How does a small protein hold on to a surface where oily and charged side chains lie side by side? It has to cover aromatic and aliphatic groups while giving nearby acids and bases either a partner or access to water. That is the problem posed by this site on a glutathione S-transferase N-terminal domain-containing protein from Pectobacterium odoriferum. All structures and binding effects described here come from computational prediction, not from laboratory measurement.

Target sequence: MPKILGRTSSFNVQKVLWLCDELAIPFHREDWGEGYKSPQSPEFLALNPNAMIPVIQDEDFVMWESNAIIRYLTNAKDGA

Starting minibinder, 84 residues: SNGPYFSITEDGELKINAKTPFERILAMMEFFDEAERIYKSMTPEQKKKFKKLSDKQSEEISKLPKEKRSKGMAKIVKALLELQ

Modelled complex:
């Protein structure tokens, strides 16, 4: 089950949530960004040194950039 | 029918010309690429205004029925076009 790091009030996070809904991909989401845990924290920077949401963790795989994430999920989850 | 997978009407409405669920996903991906291209061309002031608007509207998308969420996202991109 992929974990999505990012607040729901981010358009880029909504792209990822939308794609998960379209493909019926179950996910877990954590609140990160403005008003929540900071993407500037060492914990987040270890995942994405650009300090930007969203970030996806899919087991040991970590990826950022919302448009890249939706393409990854489409190929990895739809084909499975 | 014979155009790209998406179009924007004179009223600024998003039309998806996809015949299959997968084509609809591709259409939205192309639409998101165009949105990013527009955003990158914006001034810092325009980007600030868009962030404020899109944050507000993004908060509401999860409250929409699943089948209406792509229209909600298209509404945010329409706001980009209007800020140019």
């Amino acid at each position: 089950m992929p974990k999505i790091l990012g607040r729901t009030s981010s358009f880029n996070v909504q792209k990822v949530l939308w794609l998960c809904d379209e493909l019926a991909i179950p996910f877990h989401r954590e609140d990160w960004g403005e008003g929540y845990k900071s993407p500037q924290s060492p914990e987040f920077l270890a995942l994405n040194p650009n300090a930007m949401i969203p970030v996806i963790q899919d087991e040991d795989f970590v990826m950022w950039e919302s448009n890249a994430i939706i393409r990854y999920l489409t190929n990895a989850k739809d084909g499975a | 029918s014979n155009g790209p997978y998406f179009s924007i009407t004179e009223d600024g409405e998003l039309k998806i010309n996809a015949k299959t669920p997968f084509e609809r996903i591709l259409a939205m991906m192309e639409f998101f690429d165009e949105a990013e291209r527009i955003y990158k061309s914006m001034t810092p002031e325009q980007k600030k205004k868009f962030k404020k608007l899109s944050d507000k509207q993004s908060e509401e998308i999860s409250k929409l029925p699943k089948e209406k969420r792509s229209k909600g996202m298209a509404k945010i991109v329409k706001a980009l076009l209007e800020l140019q």

Each variant makes one or more swaps in the binder and is compared with the parent sequence, meaning the best design up to that point.

What does M29I do in the binder's first helix?

Result: Predicted affinity holds steady, and the parent sequence stays. M29 lies against target I70, R71 and T74. The shorter, branched isoleucine keeps I70 and R71 but lets go of T74, so either hydrophobic side chain seems adequate here.

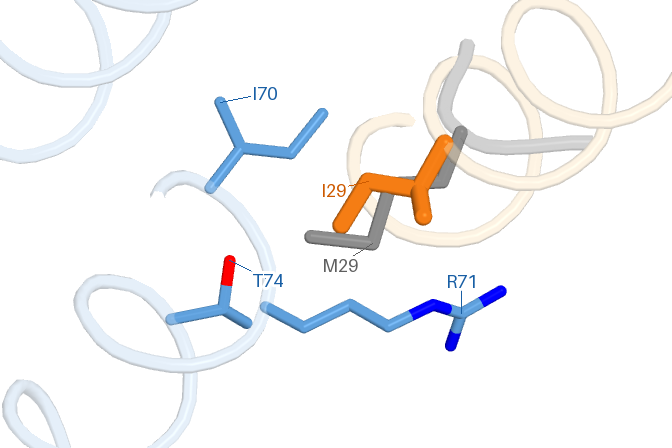
M29I beside target I70, R71 and T74, with the old side chain gray, the new one orange and target residues blue. The close-ups each come from a single predicted structure, whose polar contacts are dashed; the text goes by what most predictions agree on, which may be fewer bonds.

How does the double swap S58T/I76A fare?

Result: Predicted affinity falls sharply, so neither swap is kept. S58, in the second helix, rests on target S9 and hydrogen-bonds to the backbone of target F11. Threonine, despite its hydroxyl, only grazes target T8 and Q14. In the third helix, alanine gives up the contact I76 makes with F11. Either loss could be responsible.

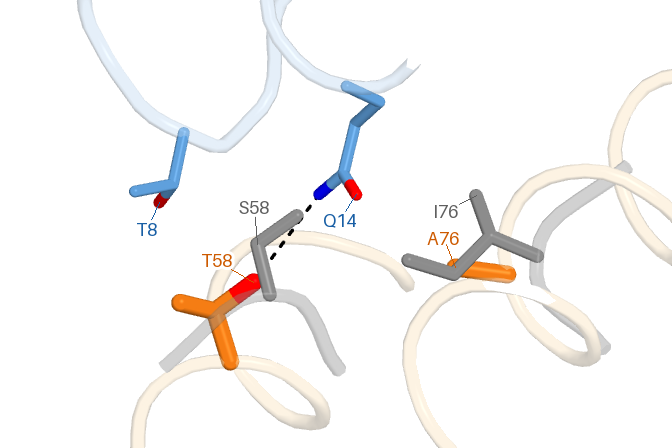
S58T/I76A near target T8 and Q14, with the old binder overlaid on the new pose.

What happens with K51F in the second helix?

Result: The variant is set aside because predicted affinity falls. K51 forms a salt bridge with target E34, although it also sits near the positive target R7. Phenylalanine finds no lasting partner, which suggests that the ion pair is worth more than relief from that repulsion.

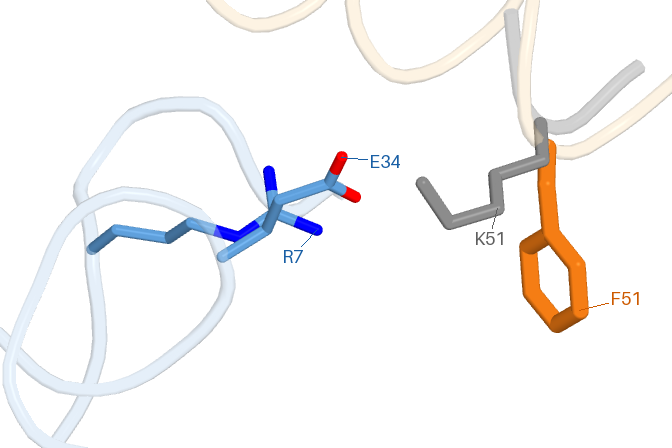
K51F with target R7 and E34.

And E36L, in the first helix?

Result: A steep fall in predicted affinity rules it out. E36 hydrogen-bonds to target N67 while lying near the like-charged target E65. Leucine cannot make that bond and merely brushes N67, and binder F32 loses touch with target F11. A hydrocarbon side chain appears ill suited to this polar spot.

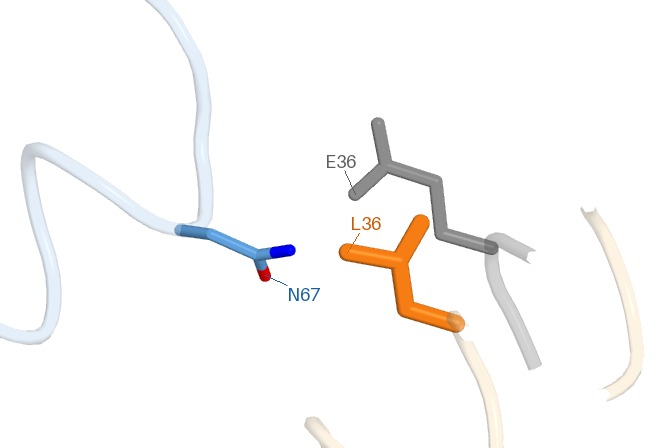
E36L beside target N67.

What comes of K66Y in the third helix?

Result: Predicted affinity falls, and lysine stays. Both side chains lie against target D21, but tyrosine offers that acid no positive charge. This may explain the drop, as may the loss of the hydrogen bond from binder S62 to target Q14.

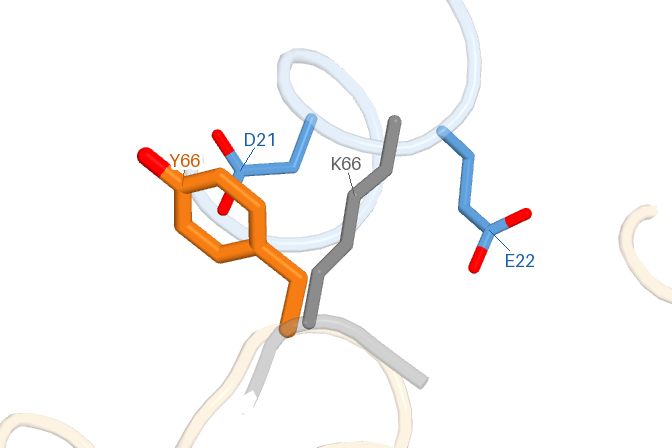
K66Y with target D21 and E22.

What is the effect of E36N/I76L?

Result: Predicted affinity falls a long way, and the pair is discarded. Asparagine loses the bond to target N67 and only skims target F11 and N12, while leucine has a weaker hold on F11 than I76 does. The binder settles differently, with its I25 leaving target W18, E22 and L23. The two swaps cannot be judged separately.

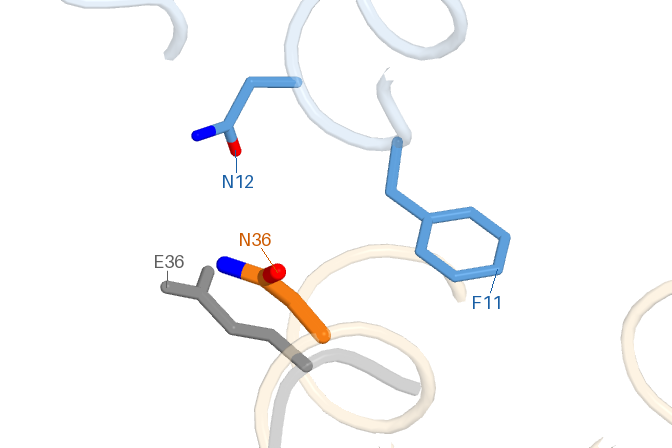
E36N near target F11 and N12, with the old binder overlaid on the new pose.

How does the second helix respond to S54R?

Result: Serine is retained, since predicted affinity falls heavily. S54 hardly reaches target S9 and F11, whereas arginine leans on F11. Yet binder I25 loses target W18 and E22, and binder M29 loses target I70. The long side chain may gain its contact by unsettling the first helix.

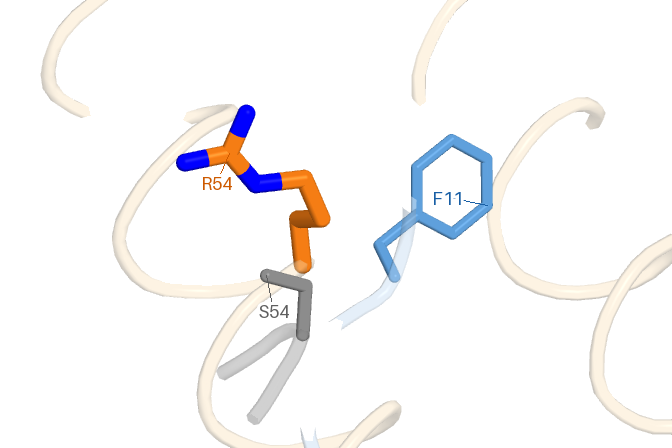
S54R beside target F11.

What follows from F32L/R69K?

Result: Predicted affinity rises, and this variant becomes the parent sequence. F32, in the first helix, touches target F11, K15, W18 and I70, while leucine keeps only K15 and W18. In the third helix, K69 preserves the salt bridge to target D21 and also nestles against it. Binder M28 gains target L19 and E22, and binder F31 gains W18, though some contacts elsewhere lapse. The smaller leucine may let its neighbors seat better, but neither swap can be credited alone.

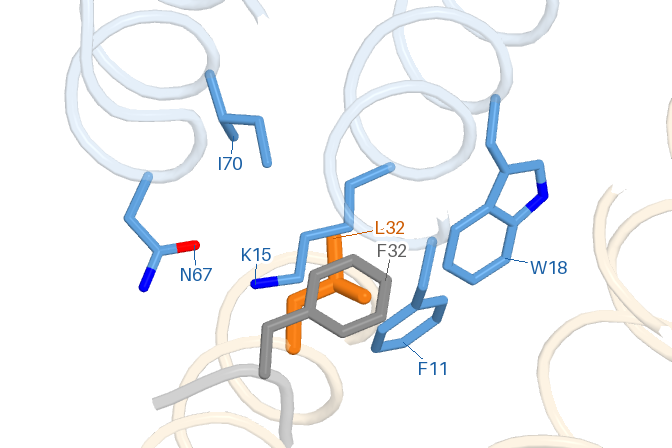
F32L among target F11, K15, W18, N67 and I70.

What about A79S, toward the end of the third helix?

Result: The swap is carried into the parent sequence, as predicted affinity rises. Neither alanine nor serine makes a lasting contact with the target, so the contacts leave this gain unexplained.

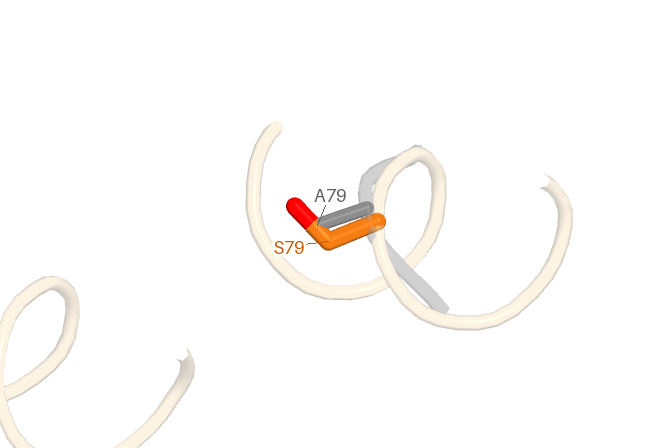
A79S, with no target residue close enough to be drawn.

How does F22R play out in the first helix?

Result: Predicted affinity is essentially unchanged, and the swap is not adopted. F22 lies on target T74 in the starting design but has no regular partner in the current parent sequence. Arginine has none either, which probably explains why such different side chains are interchangeable.

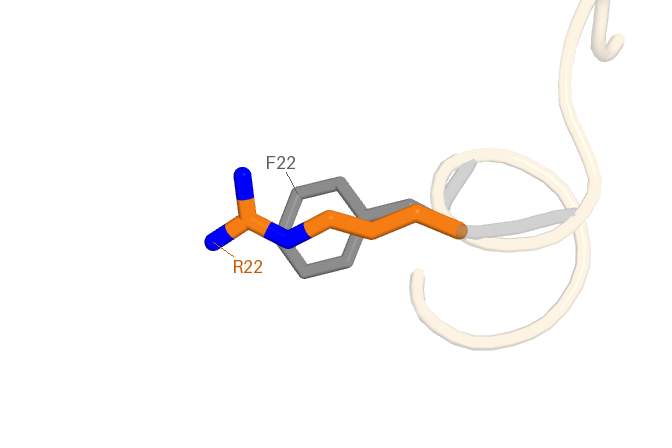
F22R, with no target residue close enough to be drawn.

And the combination F22R/M28I?

Result: Predicted affinity falls markedly, leaving the parent sequence in place. R22 again stays clear of the target. M28 spans target W18, L19 and E22, but isoleucine reaches only W18. The binder repositions, and its D55 loses a salt bridge to target R7. Since F22R alone is neutral, the likely cause is the loss of methionine's long, flexible chain.

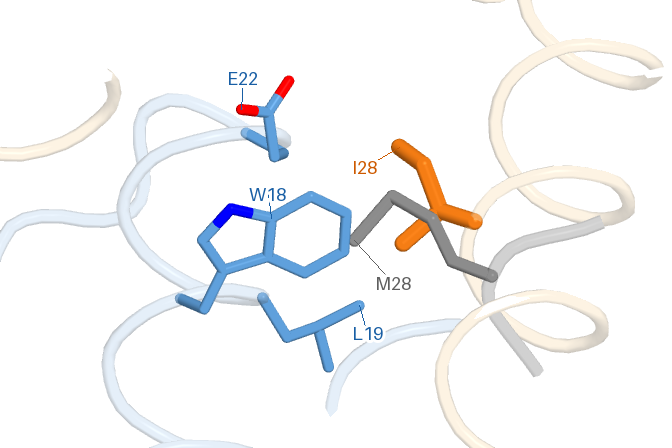
M28I with target W18, L19 and E22.

What does E36D bring?

Result: There is little change in predicted affinity, so glutamate stays. In this parent sequence, E36 forms a salt bridge with target K15 and remains near target E65. The shorter aspartate loses both contacts and just grazes target N67. Set beside the leucine and asparagine variants, this hints that negative charge matters more than a particular bond, although those were made in an earlier parent sequence and asparagine came with another swap.

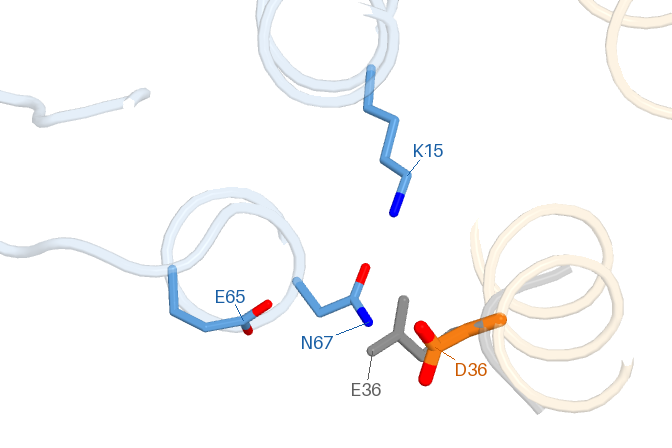
E36D with target K15, E65 and N67.

What happens with I61V in the second helix?

Result: Predicted affinity falls, and isoleucine is kept. I61 rests against target Q14, which valine, one carbon smaller, scarcely reaches. Binder L14 also loses target W18, and binder M28 loses target L19. The extra carbon seems to help the binder sit snugly.

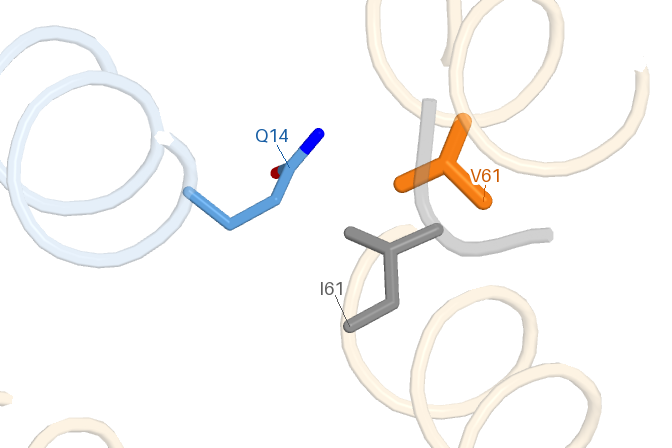
I61V beside target Q14.

How does M28G/S58A turn out?

Result: With a large fall in predicted affinity, both swaps are dropped. Glycine leaves only a faint touch on target W18 where M28 covers W18, L19 and E22. Alanine has no hydroxyl for the backbone of target F11 and loses target S9 and S10. The binder moves on the surface. Both losses plausibly matter, but their shares are unknown.

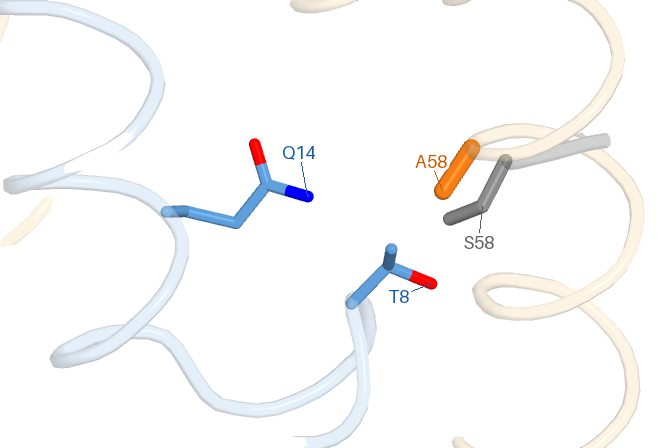
S58A near target T8 and Q14, with the old binder overlaid on the new pose.

What is the outcome of E59I/K66F?

Result: Predicted affinity falls steeply, and the parent sequence stands. E59, in the second helix, has only glancing contact with target T8 and S9, as isoleucine does with target T8 and Y36. Phenylalanine loosens the contact K66 has with target D21. The binder changes position, and its L14 and F31 leave target W18. The result fits the earlier aromatic swap at 66, but position 59 could also be responsible.

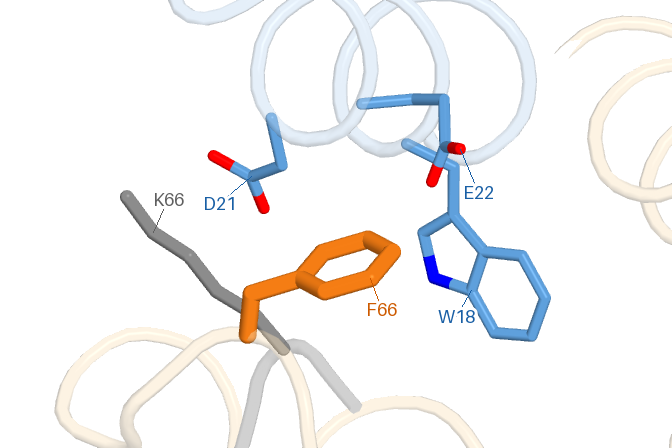
K66F with target W18, D21 and E22.

What does E59T do?

Result: Here predicted affinity falls sharply, and glutamate remains. Threonine brushes target T8 much as glutamate does, and binder I25 even gains target T74, so the contacts do not account for the drop. Lost charge or the poorer helix-forming tendency of a branched side chain might, and either would also apply to isoleucine.

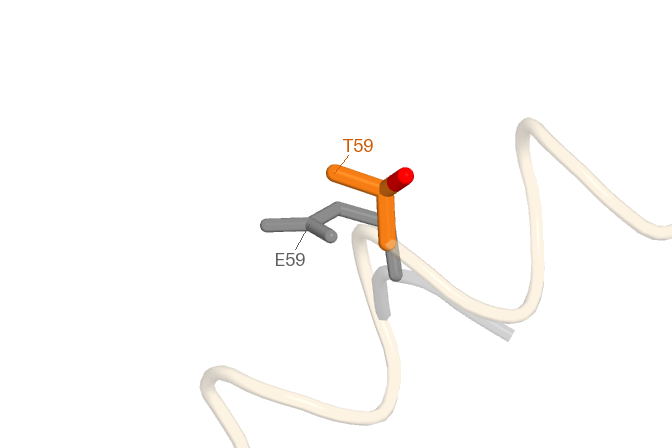
E59T, with the old binder overlaid on the new pose and no target residue close enough to be drawn.

The best design overall carries F32L/R69K/A79S. Its predicted affinity is higher than that of the starting design, and its interface is modelled with confidence.

Final sequence: SNGPYFSITEDGELKINAKTPFERILAMMEFLDEAERIYKSMTPEQKKKFKKLSDKQSEEISKLPKEKKSKGMAKIVKSLLELQ

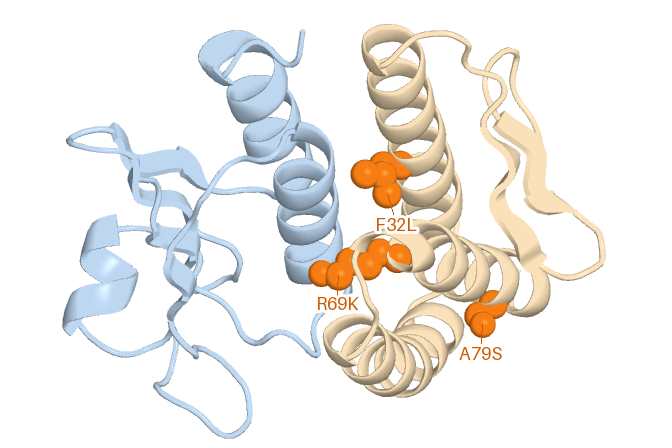
The final complex, with the target pale blue, the binder pale orange and the side chains changed by F32L/R69K/A79S as orange spheres.

What does this target want from a binder? The predictions favor a hydrophobic cover over target W18 and F11. Binder L14, M28, F31, L32 and M73 gather around W18, while F50, M73 and I76 meet F11. The favored side chains are a long methionine at binder position 28, isoleucine at 61 against target Q14, and small serines at 54 and 58, the latter bonding to the F11 backbone. Leucine at 32 is favored together with lysine at 69, and position 29 accepts methionine or isoleucine.

Around that core, the predictions favor complementary charges: binder K51 with target E34, binder D55 with target R7, binder K66 and K69 by target D21, and an acid at binder position 36 near target K15. They also prefer glutamate at 59 and serine at 79, for reasons the contacts do not reveal. They argue against aromatic replacements for the lysines at 51 and 66, removing the charge at 36 or 59, putting arginine at 54, and shortening the side chains at 28 and 61.